The target is the Halobacterial output domain-containing protein from Halopelagius, possibly just one domain of it.

Target sequence: MNSPNENSNYRPSVAVVEHVAEHLDSDPLALKPLSNAIDPDVLDTFAETGSVAPDSELRFSYLGCDVVVFGDGRVQLSQADDAGDSSDRDE

Starting binder sequence: SRRKVLFIRANKAIGLLYKKFKEEEEKYSEKAAKRIKELIKELQEAAEEMDARRLRRTMIRLINMFEPPFSEKIEERVEAIAELIKELEELQ

Here is the predicted structure of the unmutated complex.
Amino acid sequence: MNSPNENSNYRPSVAVVEHVAEHLDSDPLALKPLSNAIDPDVLDTFAETGSVAPDSELRFSYLGCDVVVFGDGRVQLSQADDAGDSSDRDE
Amino acid sequence: SRRKVLFIRANKAIGLLYKKFKEEEEKYSEKAAKRIKELIKELQEAAEEMDARRLRRTMIRLINMFEPPFSEKIEERVEAIAELIKELEELQ
Repeated sequence: MNSPNENSNYRPSVAVVEHVAEHLDSDPLALKPLSNAIDPDVLDTFAETGSVAPDSELRFSYLGCDVVVFGDGRVQLSQADDAGDSSDRDE
Repeated sequence: SRRKVLFIRANKAIGLLYKKFKEEEEKYSEKAAKRIKELIKELQEAAEEMDARRLRRTMIRLINMFEPPFSEKIEERVEAIAELIKELEELQ
């Protein structure tokens, strides 16, 4: 499911945690906090309806996953990290 | 039932989280303290309504707040609630 639903409780920041937890086969409540990687309010504000173009991208790394949040609120794990992405040493 | 018992324990643990937060409230900015109180209220409501999905999602929001870092005492309360949520989800 890639389109944002019209669920009034939808938050991209929560969706990011849930997607990464699923990818890592982990409990979303046991992950290191998303706030260590990016301000969750920045994610949620970026993806507010009308804030930016729907295909605008906000990219960041979280727990070894390359995360993409789109302006319409979709969340994808870019280049699905199956084998420990070597993105360490980002400048 | 086991599920109902877990929600009763969650509500009690959330109350203790609130108590520990109130002991340290001055360590937080007014904005952060207001947000933490709103999230704790949401946790209480979710537990009283026996809404495990809302409880989990609200905990995700609390755990992932940008600032401030929680003290060890508050983190212990958060972890206790997270464990209860895990037990609730294992019943499904």

All structures and binding outcomes here are computational predictions, and none has been measured.

Q: Does changing the binder's Ile63 to Gln weaken or strengthen its grip on the target?

A: It strengthens the predicted grip. Ile63, in helix 3, rests against the target's Leu29. Glutamine keeps that contact and adds a hydrogen bond to the leucine's backbone. Next door, binder Asn64 gains contact with target Pro40 but loses its hydrogen bond to the backbone of target Leu34. A longer, more flexible side chain may fit here better than branched isoleucine. This mutant becomes the parent sequence, on which further mutations are made.

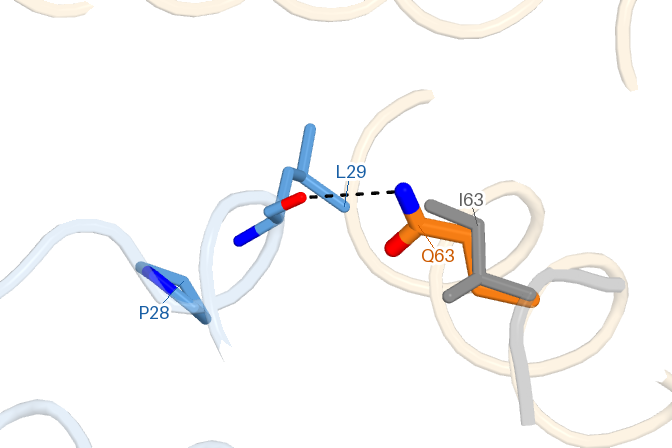
Ile63 to Gln beside target Pro28 and Leu29, with the old side chain gray, the new one orange and target residues blue. Here and below, any dashes link polar atoms that lie close in one sampled model; the text follows the consensus of the predictions, so the two can differ.

Q: Would Arg35 to Lys together with Ala80 to Val be a step backward for this binder?

A: No, the prediction is more like standing still. In helix 2, lysine keeps the positive charge and the salt bridge that arginine makes with target Asp41. Position 80, in helix 4, has no lasting contact with the target as either alanine or valine. Neither mutation is kept.

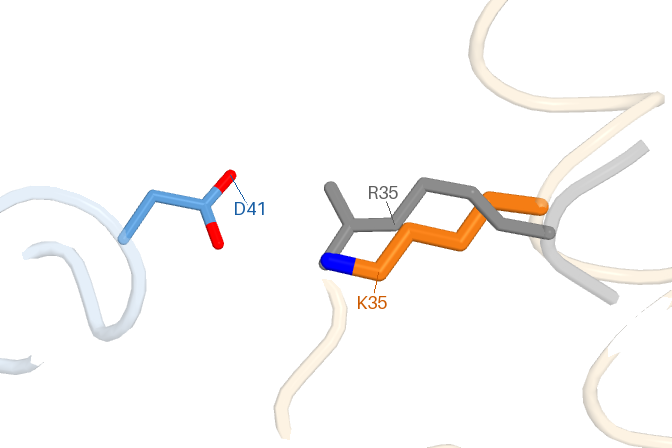
Arg35 to Lys, shown with target Asp41.

Q: Before I put Ala82 to Val on the order sheet, does it hurt binding?

A: Yes, binding is predicted to suffer. Both side chains reach from helix 4 to target Leu29, and the mutant even adds a hydrogen bond from the backbone of binder Asn64 to target Ser35. The contacts do not explain the decline, though valine's extra bulk may be awkward so close to the leucine. Alanine stays.

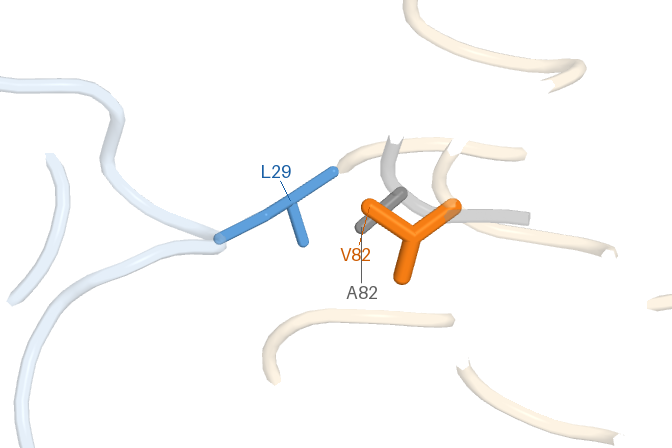
Ala82 to Val, shown with target Leu29.

Q: Consider Phe66 to Lys with Glu67 to Val. Does the pair raise, lower or preserve binding?

A: It raises predicted binding greatly. Both positions lie in the loop after helix 3. Where Phe66 only grazes target Ser35, lysine settles against both Ser35 and Asp39. Position 67 has no stable target contact before or after. Binder Asn64 also recovers its hydrogen bond to the backbone of target Leu34 and lets go of Pro40.

Adding a positive charge and removing a negative one plausibly suits the acidic surface around target Asp39, but neither mutation can be credited alone. Both enter the parent sequence.

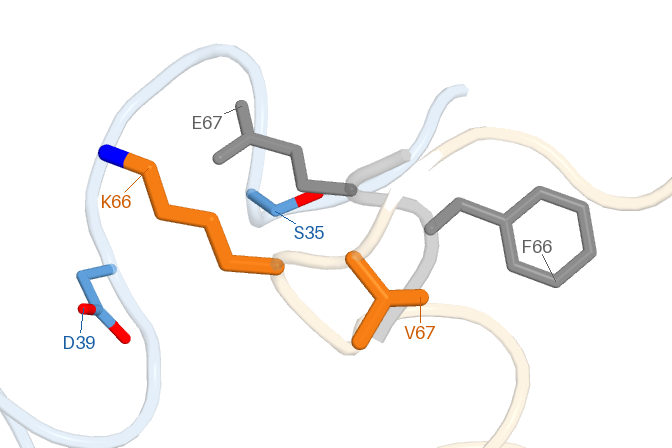
Phe66 to Lys and Glu67 to Val near target Ser35 and Asp39, with the old binder laid onto the new pose.

Q: Suppose Arg35 to Lys is introduced by itself. What happens to binding?

A: Probably little, according to the prediction. This time lysine does not maintain the salt bridge to target Asp41, while binder Ile60 picks up a contact with target Pro28. That suggests the bridge contributes only modestly. The parent sequence keeps arginine.

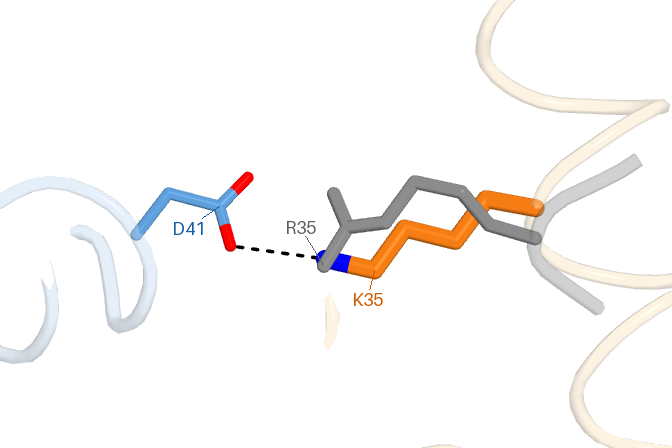
The single mutation Arg35 to Lys, with target Asp41.

Q: Does the Glu45 to Gly mutant hold the target more tightly?

A: Seemingly not; its modelled grip stays similar. Neither residue at this helix 2 position engages the target consistently, and the only new contact is between binder Ile60 and target Pro28. Glycine generally makes helices less stable, though no binding penalty is apparent here. The mutation is set aside.

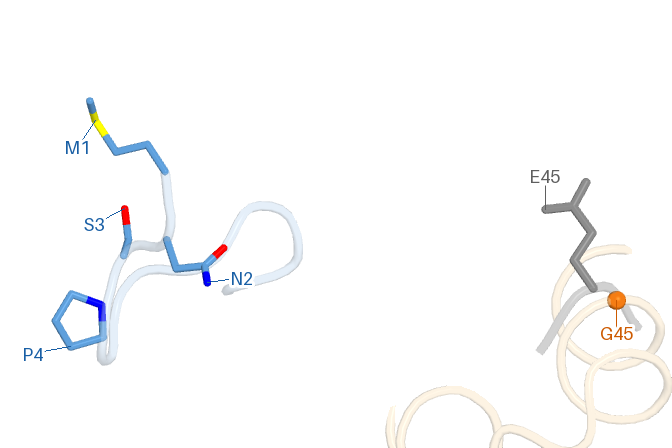
Glu45 to Gly, with target Met1, Asn2, Ser3 and Pro4.

Q: Could you tell me whether Glu89 to Met weakens or strengthens the binder's grip?

A: It strengthens the computed grip. Position 89, in helix 4, makes no persistent target contact with either side chain, so the effect is presumably indirect. In helix 3, Arg56 now lies against target Pro28 and Leu29, and Ile60 against Pro28, while Arg57 loses its salt bridge to target Glu18. Replacing a charged side chain with a nonpolar one may help the neighboring helix settle onto this patch. Met89 joins the parent sequence.

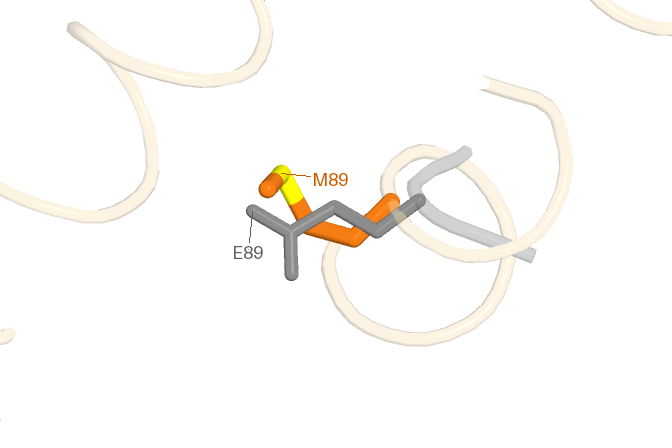
Glu89 to Met, with no target residue close enough to be drawn.

Q: Would Arg61 to Tyr be a step backward?

A: Yes, predicted binding worsens. Arg61, in helix 3, touches target Arg11 and Val14, which puts two positive charges close together. Tyrosine removes that pairing, keeps both contacts and hydrogen-bonds to target Asp41, and binder Ile60 gains contact with target Leu29. These apparent gains leave the result unexplained, although arginine's charge may suit a target that is acidic overall. Arg61 stays.

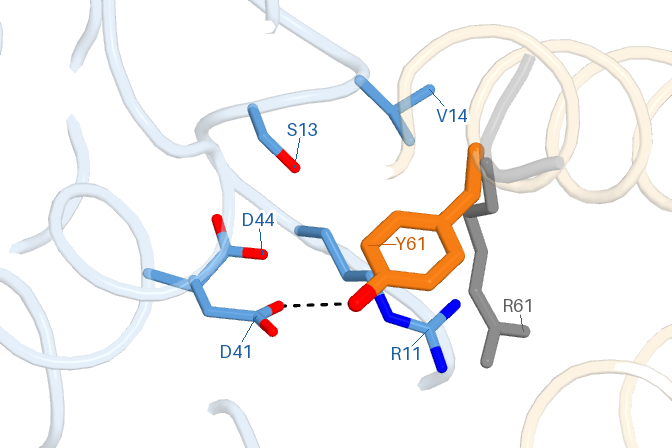
Arg61 to Tyr, with target Arg11, Ser13, Val14, Asp41 and Asp44.

Q: Before I order Gln63 to Met, tell me: does it hurt binding?

A: No, it is predicted to be essentially neutral. Methionine still leans on target Leu29 but gives up glutamine's hydrogen bond to its backbone. The two side chains have similar reach, so length and fit may matter more here than that bond. The parent sequence retains glutamine.

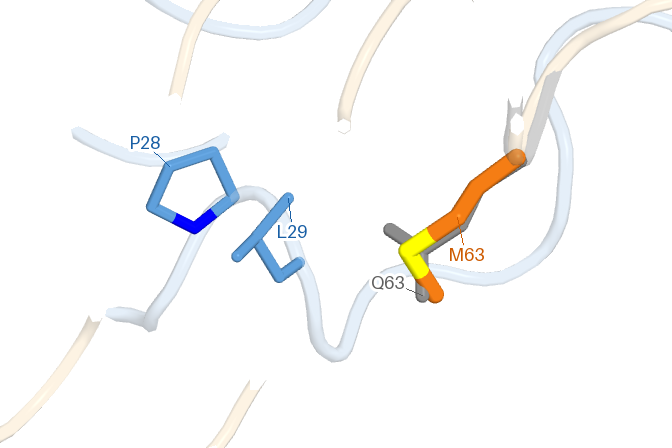
Gln63 to Met, with target Pro28 and Leu29.

Q: Consider Asn64 to Gln. Does it raise, lower or preserve binding?

A: It lowers predicted binding sharply. At the end of helix 3, Asn64 nestles against target Pro33 and Leu34 and hydrogen-bonds to the Leu34 backbone. Glutamine touches Leu34 and Pro40 instead, without that bond. The losses spread: binder Ile60 leaves target Glu18, binder Lys66 leaves target Asp39, and the backbone of binder Met65 no longer bonds to target Ser35. The same amide group on a chain one carbon longer seems to overshoot and disturb its neighbors. Asparagine stays.

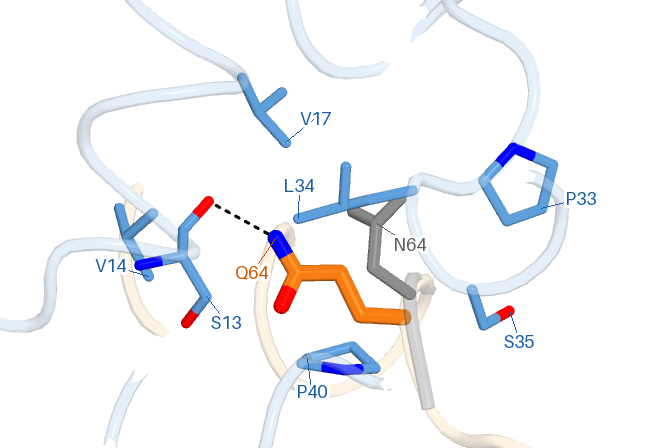
Asn64 to Gln, with target residues including Pro33, Leu34, Ser35 and Pro40.

Q: Suppose Asn64 to Tyr is introduced. What happens to binding?

A: It is expected to weaken greatly. Tyrosine reaches target Ser13, Val14, Val17, Leu34 and Pro40, and hydrogen-bonds to Ser13 and, through its backbone, to Ser35. Yet the contact with target Pro33 and the bond to the Leu34 backbone disappear, as does binder Met65's bond to Ser35. Binder Arg57 replaces Ile60 against target Glu18. A broader footprint apparently cannot make up for asparagine's close fit, and the mutant is dropped.

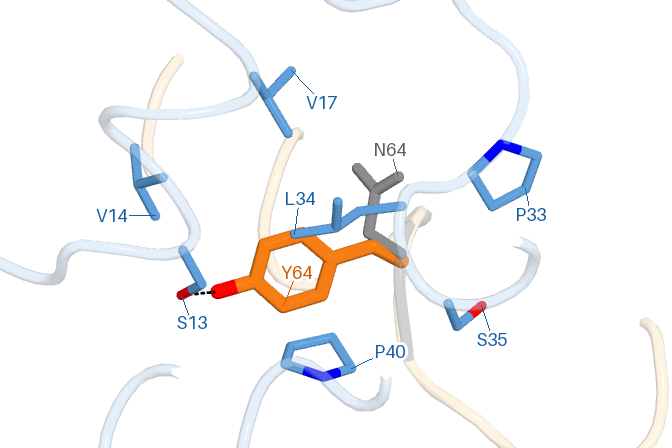
Asn64 to Tyr, with target residues including Ser13, Val14, Val17, Leu34 and Pro40.

Q: Does the mutant carrying Arg61 to Asn and Gln63 to Ser hold on more tightly?

A: Seemingly not; its modelled grip loosens a great deal. Asn61 keeps target Val14 but loses Arg11, and Ser63 only brushes target Leu29, without the hydrogen bond. Binder Asn64 and Met65 lose their bonds to target Leu34 and Ser35, and binder Lys66 parts from target Asp39.

New contacts do not compensate: binder Glu42 hydrogen-bonds to target Asn9, and binder Arg57 and Asn64 touch target Glu18 and Pro40, respectively. Shortening two side chains may leave helix 3 poorly supported, but their effects cannot be separated. Neither is kept.

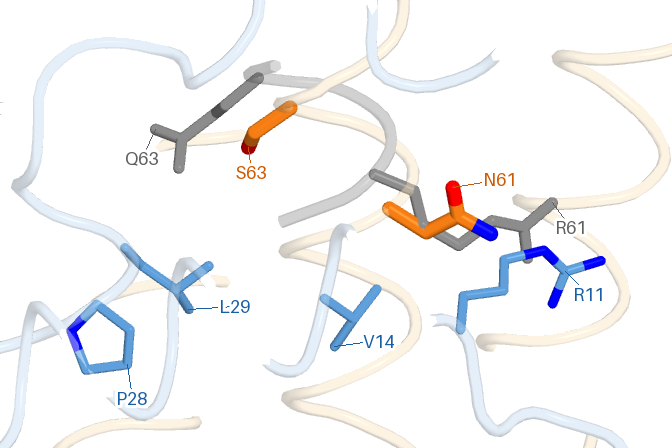
Arg61 to Asn and Gln63 to Ser, with target Arg11, Val14, Pro28 and Leu29.

Q: Does Arg56 to Tyr weaken or strengthen the binder's grip?

A: It weakens the predicted grip. Arg56, in helix 3, does two jobs, covering target Pro28 and Leu29 while forming a salt bridge with target Glu18. Uncharged tyrosine manages only the first. Binder Arg57 takes over the bridge, and binder Ile60 loses contact with Glu18, so the replacement arrangement is probably a poorer one. Arg56 remains.

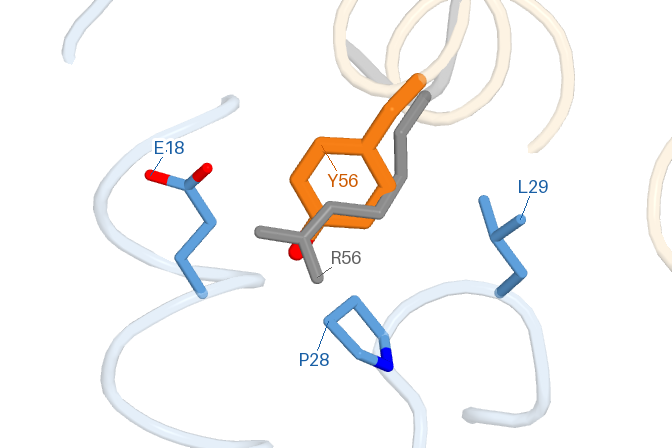
Arg56 to Tyr, with target Glu18, Pro28 and Leu29.

Q: Would Arg35 to Lys combined with Glu38 to Ser be a step backward?

A: No, computed binding stays about level. Lysine preserves the salt bridge to target Asp41 here, and position 38, also in helix 2, has no regular partner on the target as either residue. The parent sequence is unchanged.

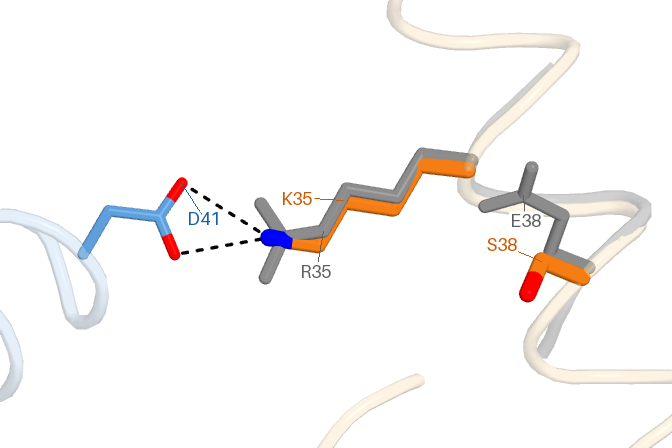
Arg35 to Lys and Glu38 to Ser, with target Asp41.

Q: Before Gln63 to Ser and Lys86 to Arg go on the order sheet together, do they hurt binding?

A: Yes, predicted binding suffers. Serine loses both the contact and the hydrogen bond with target Leu29. In helix 4, Arg86 forms a salt bridge with target Asp27, which lysine scarcely reaches. Binder Arg57 and Asn64 gain contacts with target Glu18 and Pro40, but Asn64 and Met65 lose their hydrogen bonds to target Leu34 and Ser35.

Both mutants containing Ser63 lose these bonds, which points to the short serine as a likely cause, though it is not tested alone. Neither mutation is carried forward.

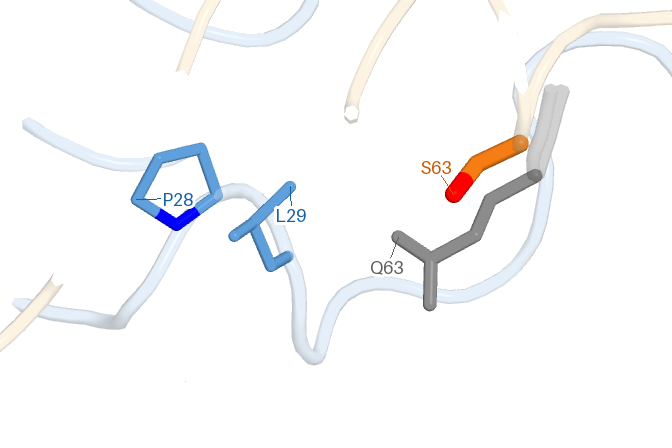
Gln63 to Ser, with target Pro28 and Leu29.

Q: Consider Asn64 to Val. Does it raise, lower or preserve binding?

A: It lowers predicted binding severely. The mutant cannot be placed reliably on the target, so its contacts are unknown. Valine branches close to the main chain and has no amide to bond with the backbone of target Leu34, and either feature could spoil the fit. The parent sequence keeps Asn64.

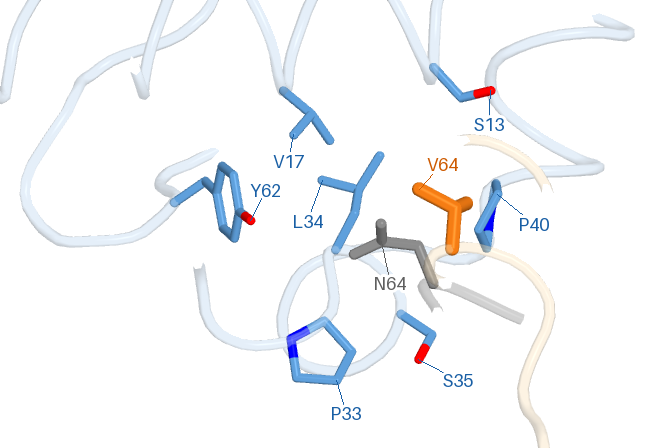
Asn64 to Val, with target residues including Pro33, Leu34, Ser35 and Tyr62.

Q: Suppose Met59 to Leu and Arg61 to Phe are introduced together. What happens to binding?

A: It is expected to weaken. Both helix 3 positions keep their partners: Leu59 meets target Leu29, and Phe61 meets target Arg11 and Val14 without the like-charge pairing. Between them, Ile60 trades target Glu18 for Leu29. The resemblance to the Tyr61 mutant suggests that an aromatic ring is a poor substitute for this arginine, but Leu59 may also contribute. Both are discarded.

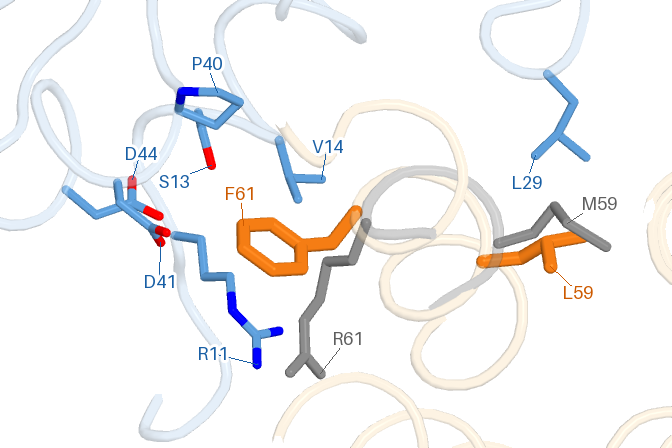
Arg61 to Phe and Met59 to Leu, with target residues including Arg11, Val14 and Leu29.

Q: Which design comes out best overall?

A: It is the one carrying Ile63 to Gln, Phe66 to Lys, Glu67 to Val and Glu89 to Met. It is predicted to bind far better than the starting binder, and its interface is modelled with confidence.

Final binder sequence: SRRKVLFIRANKAIGLLYKKFKEEEEKYSEKAAKRIKELIKELQEAAEEMDARRLRRTMIRLQNMKVPPFSEKIEERVEAIAELIKELMELQ

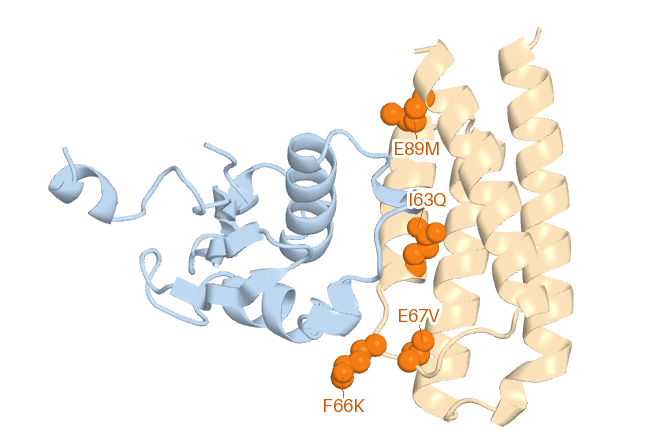
The whole final complex, with the target pale blue, the binder pale orange and side chains that differ from the start as orange spheres.

Q: What does this target want from a binder?

A: The predictions favor an interface carried by helix 3 and the loop after it. Binder Ile60 supplies a nonpolar center against target Val14, Val17, Glu18 and Pro28, while binder Arg56, Met59, Gln63, Ala82 and Ile85 gather around target Leu29. Position 64 appears the most demanding: asparagine bonds to the backbone of target Leu34, and glutamine, tyrosine and valine all fare far worse.

They also favor a long, flexible side chain such as glutamine or methionine at binder position 63, a small one at 82, and arginine at 56 and 61, even though the latter sits near target Arg11. Lys66 with Val67 suits the loop beside target Asp39, and Met89 seems to help indirectly. The mutations tried at binder positions 35, 38, 45 and 80 make little difference.

The predictions argue against replacing Asn64, enlarging Ala82 to valine, exchanging Arg56 or Arg61 for an aromatic ring and, probably, shortening position 63 to serine, even when the mutant gains contacts elsewhere.